# Reviewing a minibinder against ribosomal protein uS5c

Target, the eukaryotic small ribosomal subunit protein uS5c: MVNNLKNLNKKNNTTRNRKNKKVQEKTIRWEQRVVQISRVVKVVKGGKKLSFRATVIIGNKNSHVGVGVGKADEVSTAIQKAVNHARKNLIQIPLTKTKTIPHNIIGIDGASKVLIRTAGPGTGVIAGSSIRIVLELVGVQNILAKQLGGNNLLNNARATIAALKGLKTIHQVAQEREISLEKLFNSKK

Starting design, a 63-residue helical minibinder: DKEIQEDLAIILKLFIKGDDEGAREYIKELKKSPNYKKFLKKLKKVFKQIGGSEELEKLLKSQ

This is the structural model for those sequences.
């Protein structure tokens, strides 16, 4: 009897709260994920100075994602600086109805090179390390990603962002073709 | 505090790797430290900041 009452109350509260959280997550809910925290040692006049570098990826699982880096003497401050940096560098990408990208693309940052390919429904996110985190936080559900270059977590995240920045919608492609035809037509005058 | 910040970074690194057992064992050793109360306050702040408060509660309950 107590378990049934507890389960009923848990079900109503959990279901309503989970639905509210899901609705918040679907509409506007920013998630942040710390990809890396590193100890940074700087030798100064009086000895060694320790600081921390945080690499953070933020996203709303609704086409927005950003990568940021922050450095501070405290871990929490480094993370906050990284989040602030990522917010200034947010991108919005064109996701398809099947929550994948509209076309294949390669992104490069430093020694890092990332190939991102479209995938059909039910594939999931097939990606490694920081590449996966970027793709998950942007809201992609069906995608294939391959790390082609170096192993640096930050550079791979930035390479993934660079690839996503280069995505074009069908509307953008059509608009570009229309401009090209206009340019050709005008030049014949 | 330098030692507290280093301990926070270690636990966070273990958590990012998914090494929950390593994180639990490290926190267990820190309970012996006189700075544990101050450390725990800062750890909860960091985990709230990253949205991991539920995961931190699980790490602490297994203690």
């Amino acid at each position: 009897m107590v378990n049934n009452l507890k389960n009923l109350n848990k079900k109503n509260n959990t279901t309503r709260n989970r639905k509210n959280k899901k609705v918040q997550e679907k509409t506007i809910r920013w998630e942040q994920r710390v990809v890396q925290i590193s100890r940074v040692v700087k030798v100064v006049k009086g000895g060694k100075k320790l600081s921390f570098r945080a690499t953070v990826i933020i996203g709303n699982k609704n086409s927005h994602v950003g990568v940021g880096v922050g450095k501070a003497d405290e871990v929490s401050t480094a993370i906050q600086k990284a989040v602030n940096h990522a917010r200034k560098n947010l991108i919005q990408i064109p996701l398809t109805k099947t929550k994948t990208i509209p076309h294949n693309i390669i992104g490069i940052d430093g020694a890092s090179k990332v190939l991102i390919r479209t995938a059909g429904p039910g594939t999931g996110v097939i990606a490694g390390s920081s590449i996966r985190i970027v793709l998950e936080l942007v809201g992609v559900q069906n995608i294939l990603a391959k790390q082609l270059g170096g192993n640096n977590l930050l550079n791979n995240a930035r390479a993934t962002i660079a690839a996503l920045k280069g995505l074009k919608t069908i509307h953008q492609v059509a608009q570009e073709r229309e401009i090209s035809l206009e340019k050709l037509f005008n030049s014949k005058k | 505090d330098k030692e507290i910040q280093e301990d926070l970074a270690i636990i966070l690194k273990l958590f990012i790797k998914g090494d929950d057992e390593g994180a639990r064992e490290y926190i267990k050793e820190l309970k012996k430290s006189p700075n544990y109360k101050k450390f725990l306050k800062k750890l909860k702040k960091v985990f709230k900041q990253i949205g991991g408060s539920e995961e931190l509660e699980k790490l602490l309950k297994s203690q």

The site paired target strands carrying Val34, Ile37, Leu50 and Phe52 with a target helix carrying Val75, Ser76 and Ile79. This largely nonpolar surface also included target Gln32, Arg39 and Glu74. The binder met it with its first and third helices.

All structures and outcomes here came from computation, not experiment. Each step altered the working design, meaning the best one so far. Residues below are the binder's unless marked as the target's.

## Step 1: Ala9Arg, Lys42Met

With arginine in place of Ala9 and methionine in place of Lys42, the variant was predicted to bind far less tightly and was dropped. Ala9 had rested against target Phe52, while Lys42 grazed target Glu74. No reliable complex emerged, so repulsion between Arg9 and target Arg39 was only a possible cause.

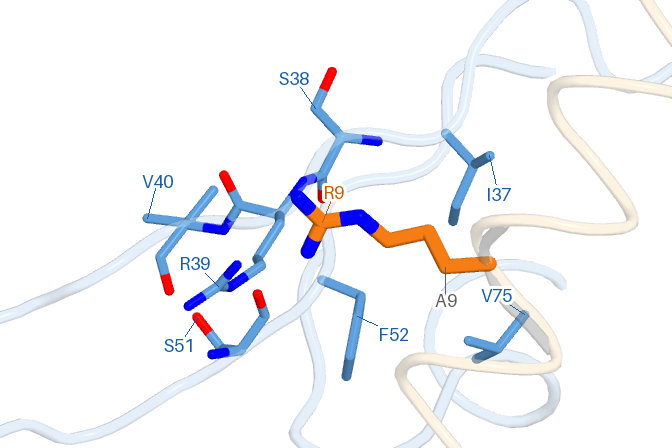
Arg9 overlaid on the earlier pose near target Ile37, Arg39 and Phe52, with the old side chain gray, the new orange and target residues blue. Only one of the repeated predictions is pictured each time, with dashes for its possible hydrogen bonds; the text follows the consensus of the predictions, so the two can differ.

## Step 2: Glu6Met, Glu21Gln

Methionine in place of Glu6, glutamine in place of Glu21: essentially no change in predicted binding, and neither was kept. Met6 traded the salt bridge to target Arg39 for packing and still touched target Leu50, suggesting the charge was dispensable. Position 21, in the second helix, made no lasting contact.

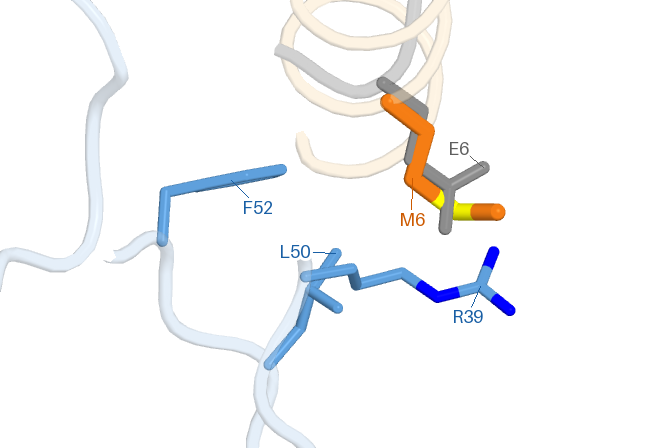
Met6 with target Arg39, Leu50 and Phe52.

## Step 3: Leu8Phe, Leu12Trp

With phenylalanine in place of Leu8 and tryptophan in place of Leu12, the binder was expected to bind far more weakly. The leucines, which stayed, lay against target Val75 and Ile37 respectively. The variant could not be placed confidently, perhaps because the rings crowded the first helix off that surface.

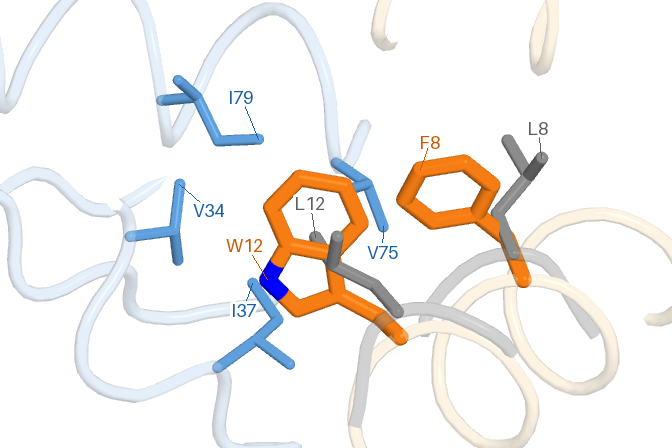
Phe8 and Trp12 overlaid on the earlier pose near target Ile37 and Val75.

## Step 4: Gln5Arg, Glu6Leu, Ala9Ser

Together, arginine in place of Gln5, leucine in place of Glu6 and serine in place of Ala9 appeared to disfavor modelled binding heavily, and were discarded. Gln5 had hydrogen-bonded to the backbone of target Val75 and touched target Phe52 and Glu74. Glu6's salt bridge and Ala9's nonpolar contact were also at stake, and without a trustworthy structure the cause remained open.

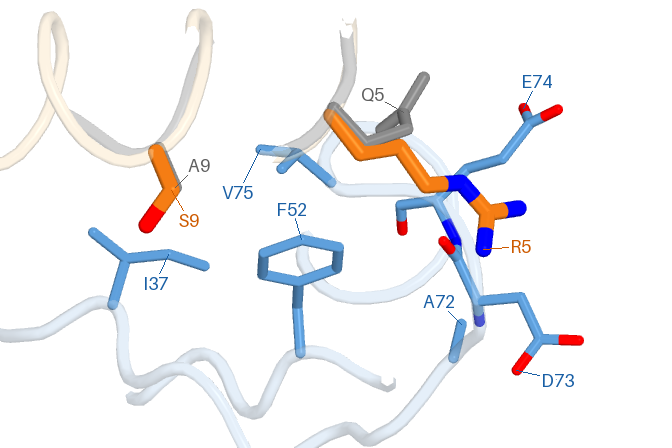
Arg5 and Ser9 overlaid on the earlier pose near target Phe52, Glu74 and Val75.

## Step 5: Ala9Met, Leu12Val, Lys42Gln

The variant with methionine in place of Ala9, valine in place of Leu12 and glutamine in place of Lys42 was predicted to bind more tightly, and became the working design. Where alanine had reached only target Phe52, Met9 also covered target Ile37, Ser38 and Arg39. Val12 held target Ile37, now joined by Lys13, and Gln42 made no steady contact. Methionine's flexible, nonpolar reach was the likeliest benefit, though it was not isolated.

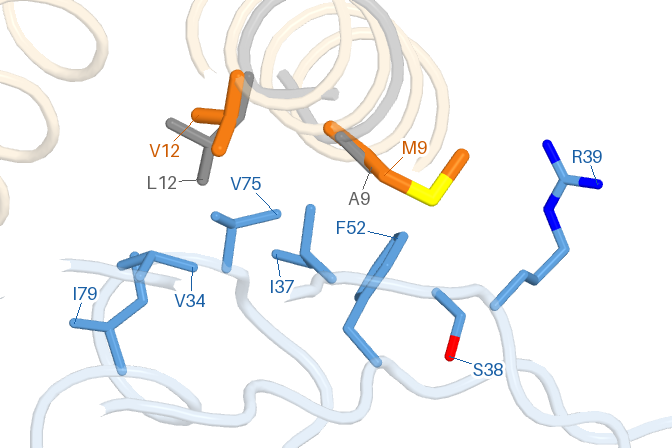
Met9 and Val12 with target Ile37, Ser38, Arg39 and Phe52.

## Step 6: Lys13Ser, Ile16Val, Gln49Asn

Serine in place of Lys13, valine in place of Ile16, asparagine in place of Gln49: a worse predicted binder, set aside. Each side chain was shorter, and the binder shifted. Ser13 only brushed target Ile37, and Val16 kept target Val34 but lost target Val35 and Gln36. Asn49 retained the backbone hydrogen bond to target Gln32 but released target Ser76 and Ile79, although Ile50 picked up the latter.

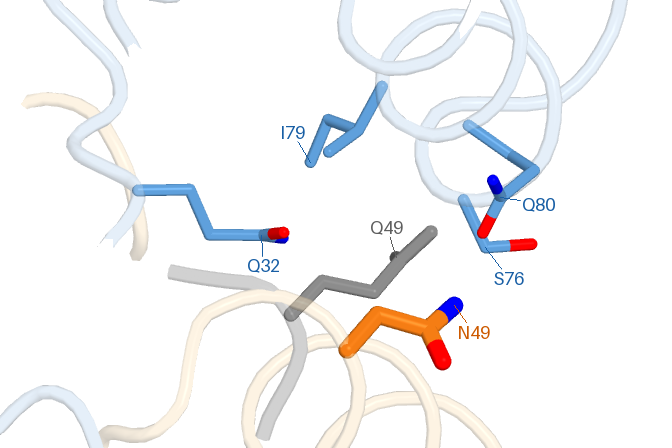
Asn49 with target Gln32, Ser76 and Ile79.

## Step 7: Ile50Met, Gly52Arg

With methionine in place of Ile50 and arginine in place of Gly52, computed binding weakened, and the pair was dropped. Met50 preserved the contact with target Val34. Arg52, in a loop, approached target Arg33, a possible source of repulsion.

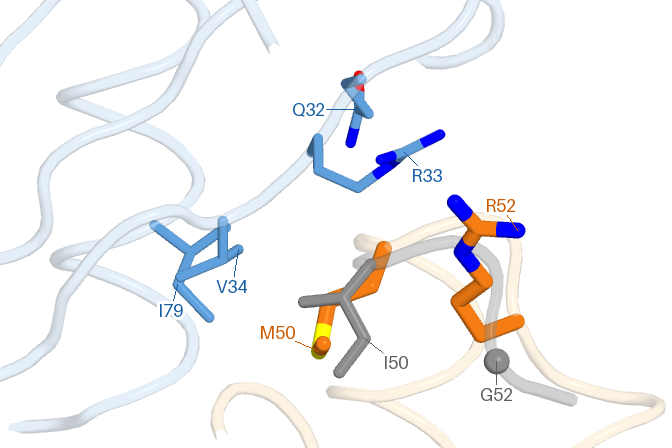
Met50 and Arg52 with target Arg33 and Val34.

## Step 8: Gln5Asp, Ile16Ala, Ile50Ser

Aspartate in place of Gln5, alanine in place of Ile16 and serine in place of Ile50 jointly appeared to disfavor predicted binding severely, and were rejected. No dependable pose resulted. Plausibly, shrinking both isoleucines uncovered target Val34, while aspartate brought a like charge toward target Glu74.

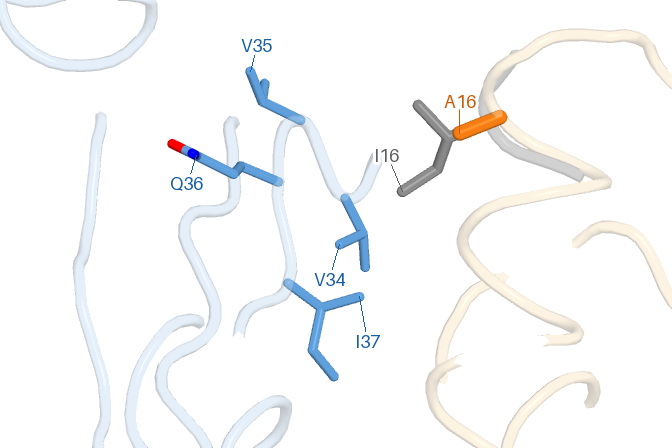
Ala16 overlaid on the earlier pose near target Val34, Val35 and Gln36.

## Step 9: Gln49Val, Glu55Asp

Carrying valine in place of Gln49 and aspartate in place of Glu55, the variant was expected to bind more tightly, and was adopted. Val49 gave up the hydrogen bond to target Ser76, kept its backbone bond to target Gln32 and lay against target Ile79 and Gln80. Ile50 gained contacts with target Gln32 and Ile79, and Glu6 packed against target Arg39. Since position 55 stayed off the interface, a better-seated third helix seemed the likelier explanation.

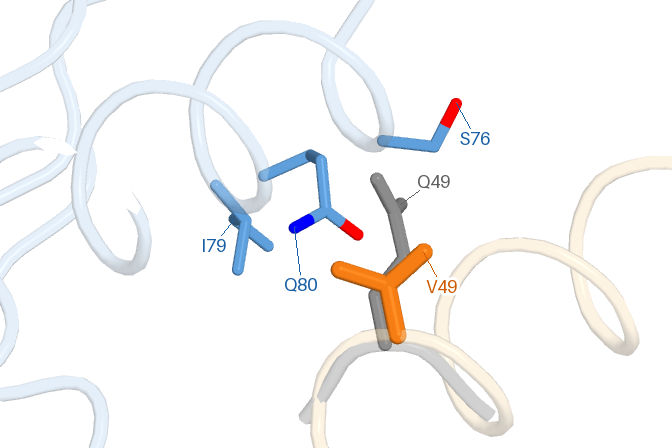
Val49 with target Ser76, Ile79 and Gln80, the old binder overlaid on the new pose.

## Step 10: Phe15Tyr, Ile50Met

Tyrosine in place of Phe15, methionine in place of Ile50: a better predicted binder, carried forward. The contacts did not explain the gain. Tyr15 had no stable target partner, and Met50 kept target Val34 and Ile79 while losing the backbone bond to target Gln32. The contrast with step 7 suggested that accompanying substitutions mattered.

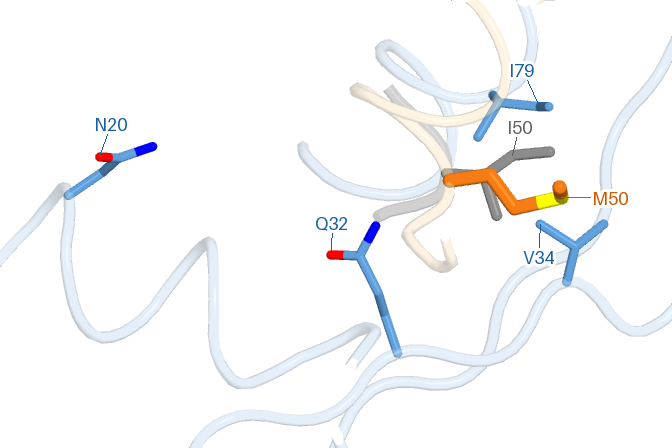
Met50 with target Gln32, Val34 and Ile79.

## Step 11: Glu6Met, Gly51Leu

With methionine in place of Glu6 and leucine in place of Gly51, the binder was modelled as binding more weakly, and neither stayed. Met6 exchanged its salt bridge for contact with target Phe52, Leu51 merely grazed target Gln32 as glycine had, and Met50 lost target Ile79. Given step 2, suspicion fell on removing the flexible loop glycine.

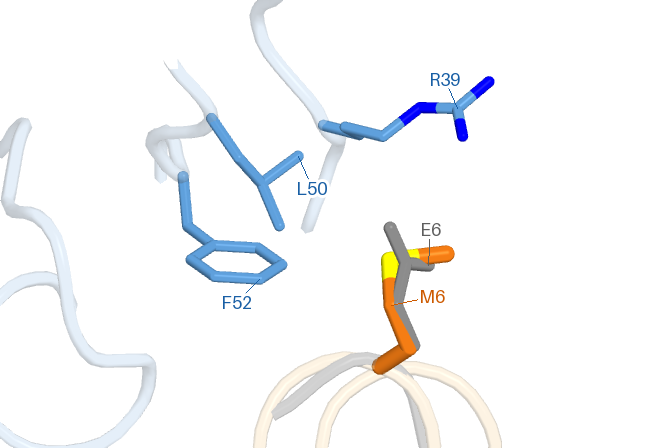
Met6 beside target Arg39, Leu50 and Phe52.

## Step 12: Lys2His, Glu6Met

Histidine in place of Lys2 with methionine in place of Glu6 appeared neutral for computed binding, and was not retained. His2 touched target Leu50 as lysine had. Met6 lay against target Arg39 and Phe52, losing the salt bridge and target Leu50.

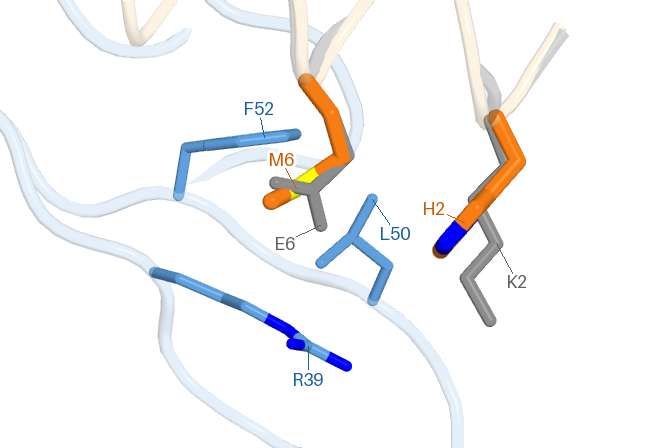
His2 and Met6 with target Arg39, Leu50 and Phe52, the old binder overlaid on the new pose.

## Step 13: Glu6Met, Lys13Gln

The variant with methionine in place of Glu6 and glutamine in place of Lys13 was predicted to bind about as tightly as the working design, which stood. Met6 again replaced charge pairing with packing, while Gln13 swapped packing against target Ile37 for a hydrogen bond to its backbone.

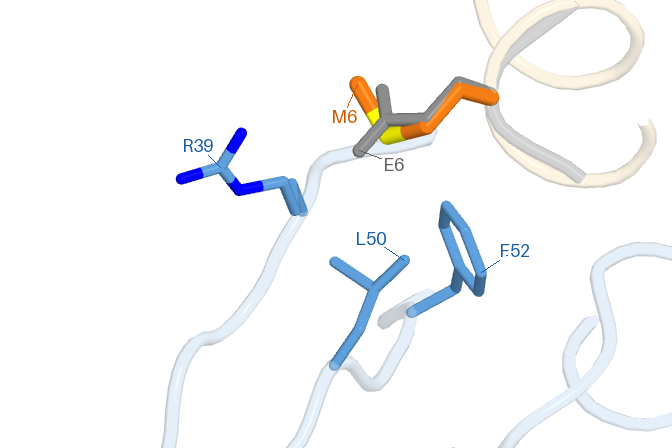
Met6 near target Arg39, Leu50 and Phe52.

## Step 14: Lys13Gln, Gly52Arg

Glutamine in place of Lys13, arginine in place of Gly52: little change in expected binding, and neither was adopted. Gln13 repeated its hydrogen bond. Arg52 again neared target Arg33, but now bonded to the backbone of target Gln32, perhaps offsetting any repulsion.

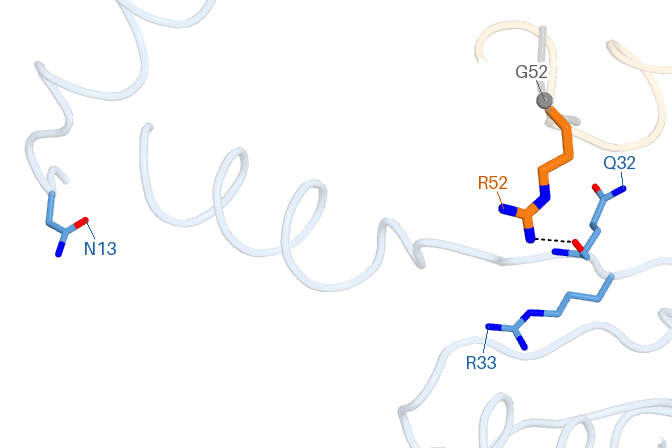
Arg52 with target Gln32 and Arg33.

## Step 15: Glu6Met, Val46Thr

With methionine in place of Glu6 and threonine in place of Val46, predicted binding was about as strong as before, and the working design stood. Met6 packed as in step 13. The more polar Thr46 kept target Ser76 but lost target Val75.

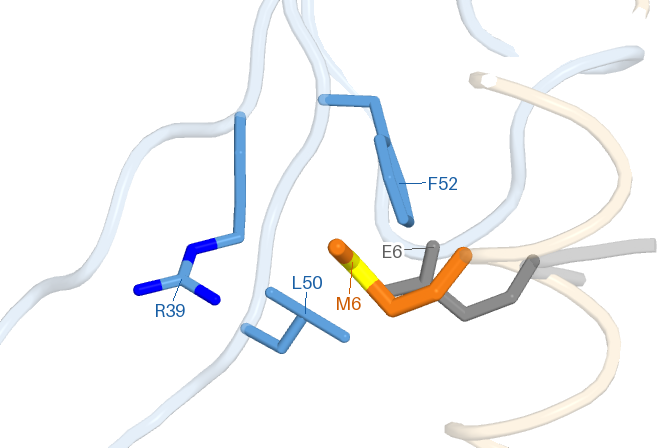
Met6 alongside target Arg39, Leu50 and Phe52.

## Step 16: Gly18Glu, Asp20Asn

Glutamate in place of Gly18 and asparagine in place of Asp20 appeared neutral for modelled binding, and were left out. Neither position, in a loop and the second helix respectively, engaged the target consistently before or after.

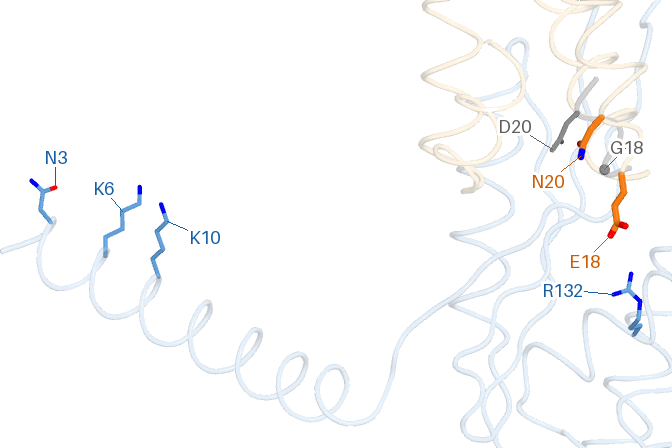
Glu18 and Asn20 with target Lys6, Lys10 and Arg132.

## Step 17: Glu3Ala, Lys41Arg

With alanine in place of Glu3 and arginine in place of Lys41, the variant was expected to bind about as tightly, and was passed over. Both positions lay on the contacting helices but never held the target steadily.

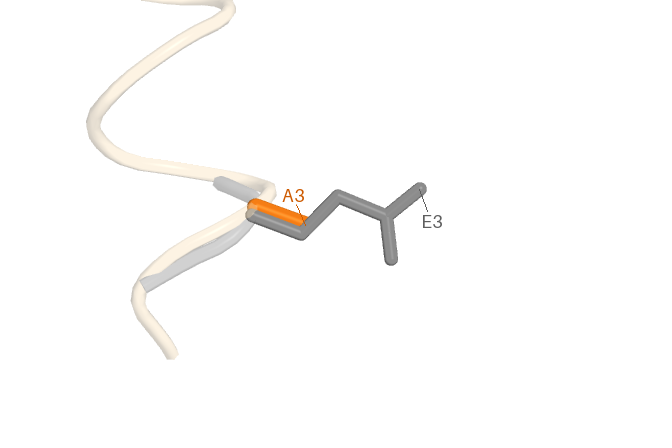
Ala3, with no target residue close enough to draw.

## Step 18: Gln5Trp, Gly52Glu

Tryptophan in place of Gln5, glutamate in place of Gly52: a far worse predicted binder, discarded. No credible complex emerged. Gly52 had lacked a regular partner, so the likelier problem was a bulky ring where glutamine had bonded to target Val75.

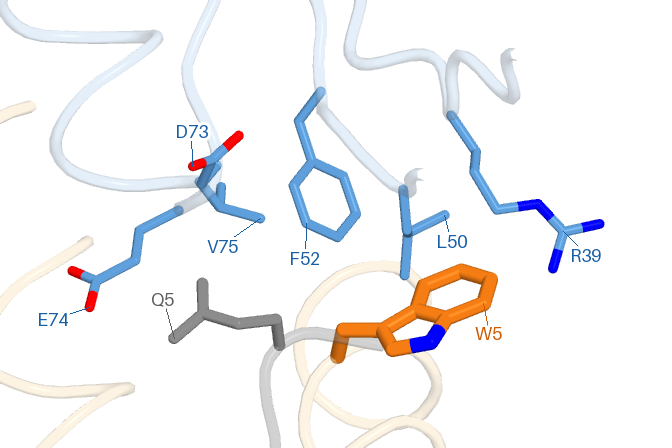
Trp5 overlaid on the earlier pose near target Phe52, Glu74 and Val75.

## The final design and what the target wants

The best design combined steps 5, 9 and 10, and was predicted to bind far better than the start, with a confidently modelled interface.

Final sequence: DKEIQEDLMIIVKLYIKGDDEGAREYIKELKKSPNYKKFLKQLKKVFKVMGGSEDLEKLLKSQ

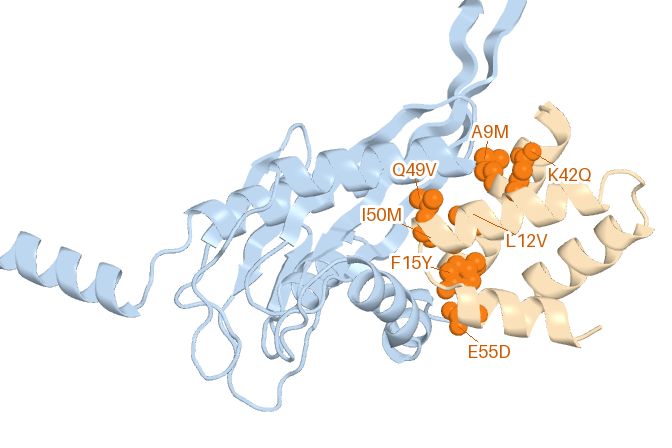
The final complex, with the target pale blue, the binder pale orange and side chains differing from the start as orange spheres.

The predictions favored aliphatic packing from both helices. On the first, Met9 spanned target Ile37 to Arg39 and Phe52, while Leu8, Val12 and Ile16 covered target Val75, Ile37 and Val34. On the third, Val49 and Met50 covered target Ile79, Gln80 and Val34. Gln5 supplied a hydrogen bond to the backbone of target Val75, and every variant replacing it fared far worse. Positions 2, 6, 13 and 46 tolerated alternatives without predicted gain.

The predictions disfavored variants with aromatic rings at 8 and 12, arginine or serine at 9, shortened side chains at 16, serine at 50 or leucine at 51. Because substitutions always came in groups, each of these preferences remained an inference.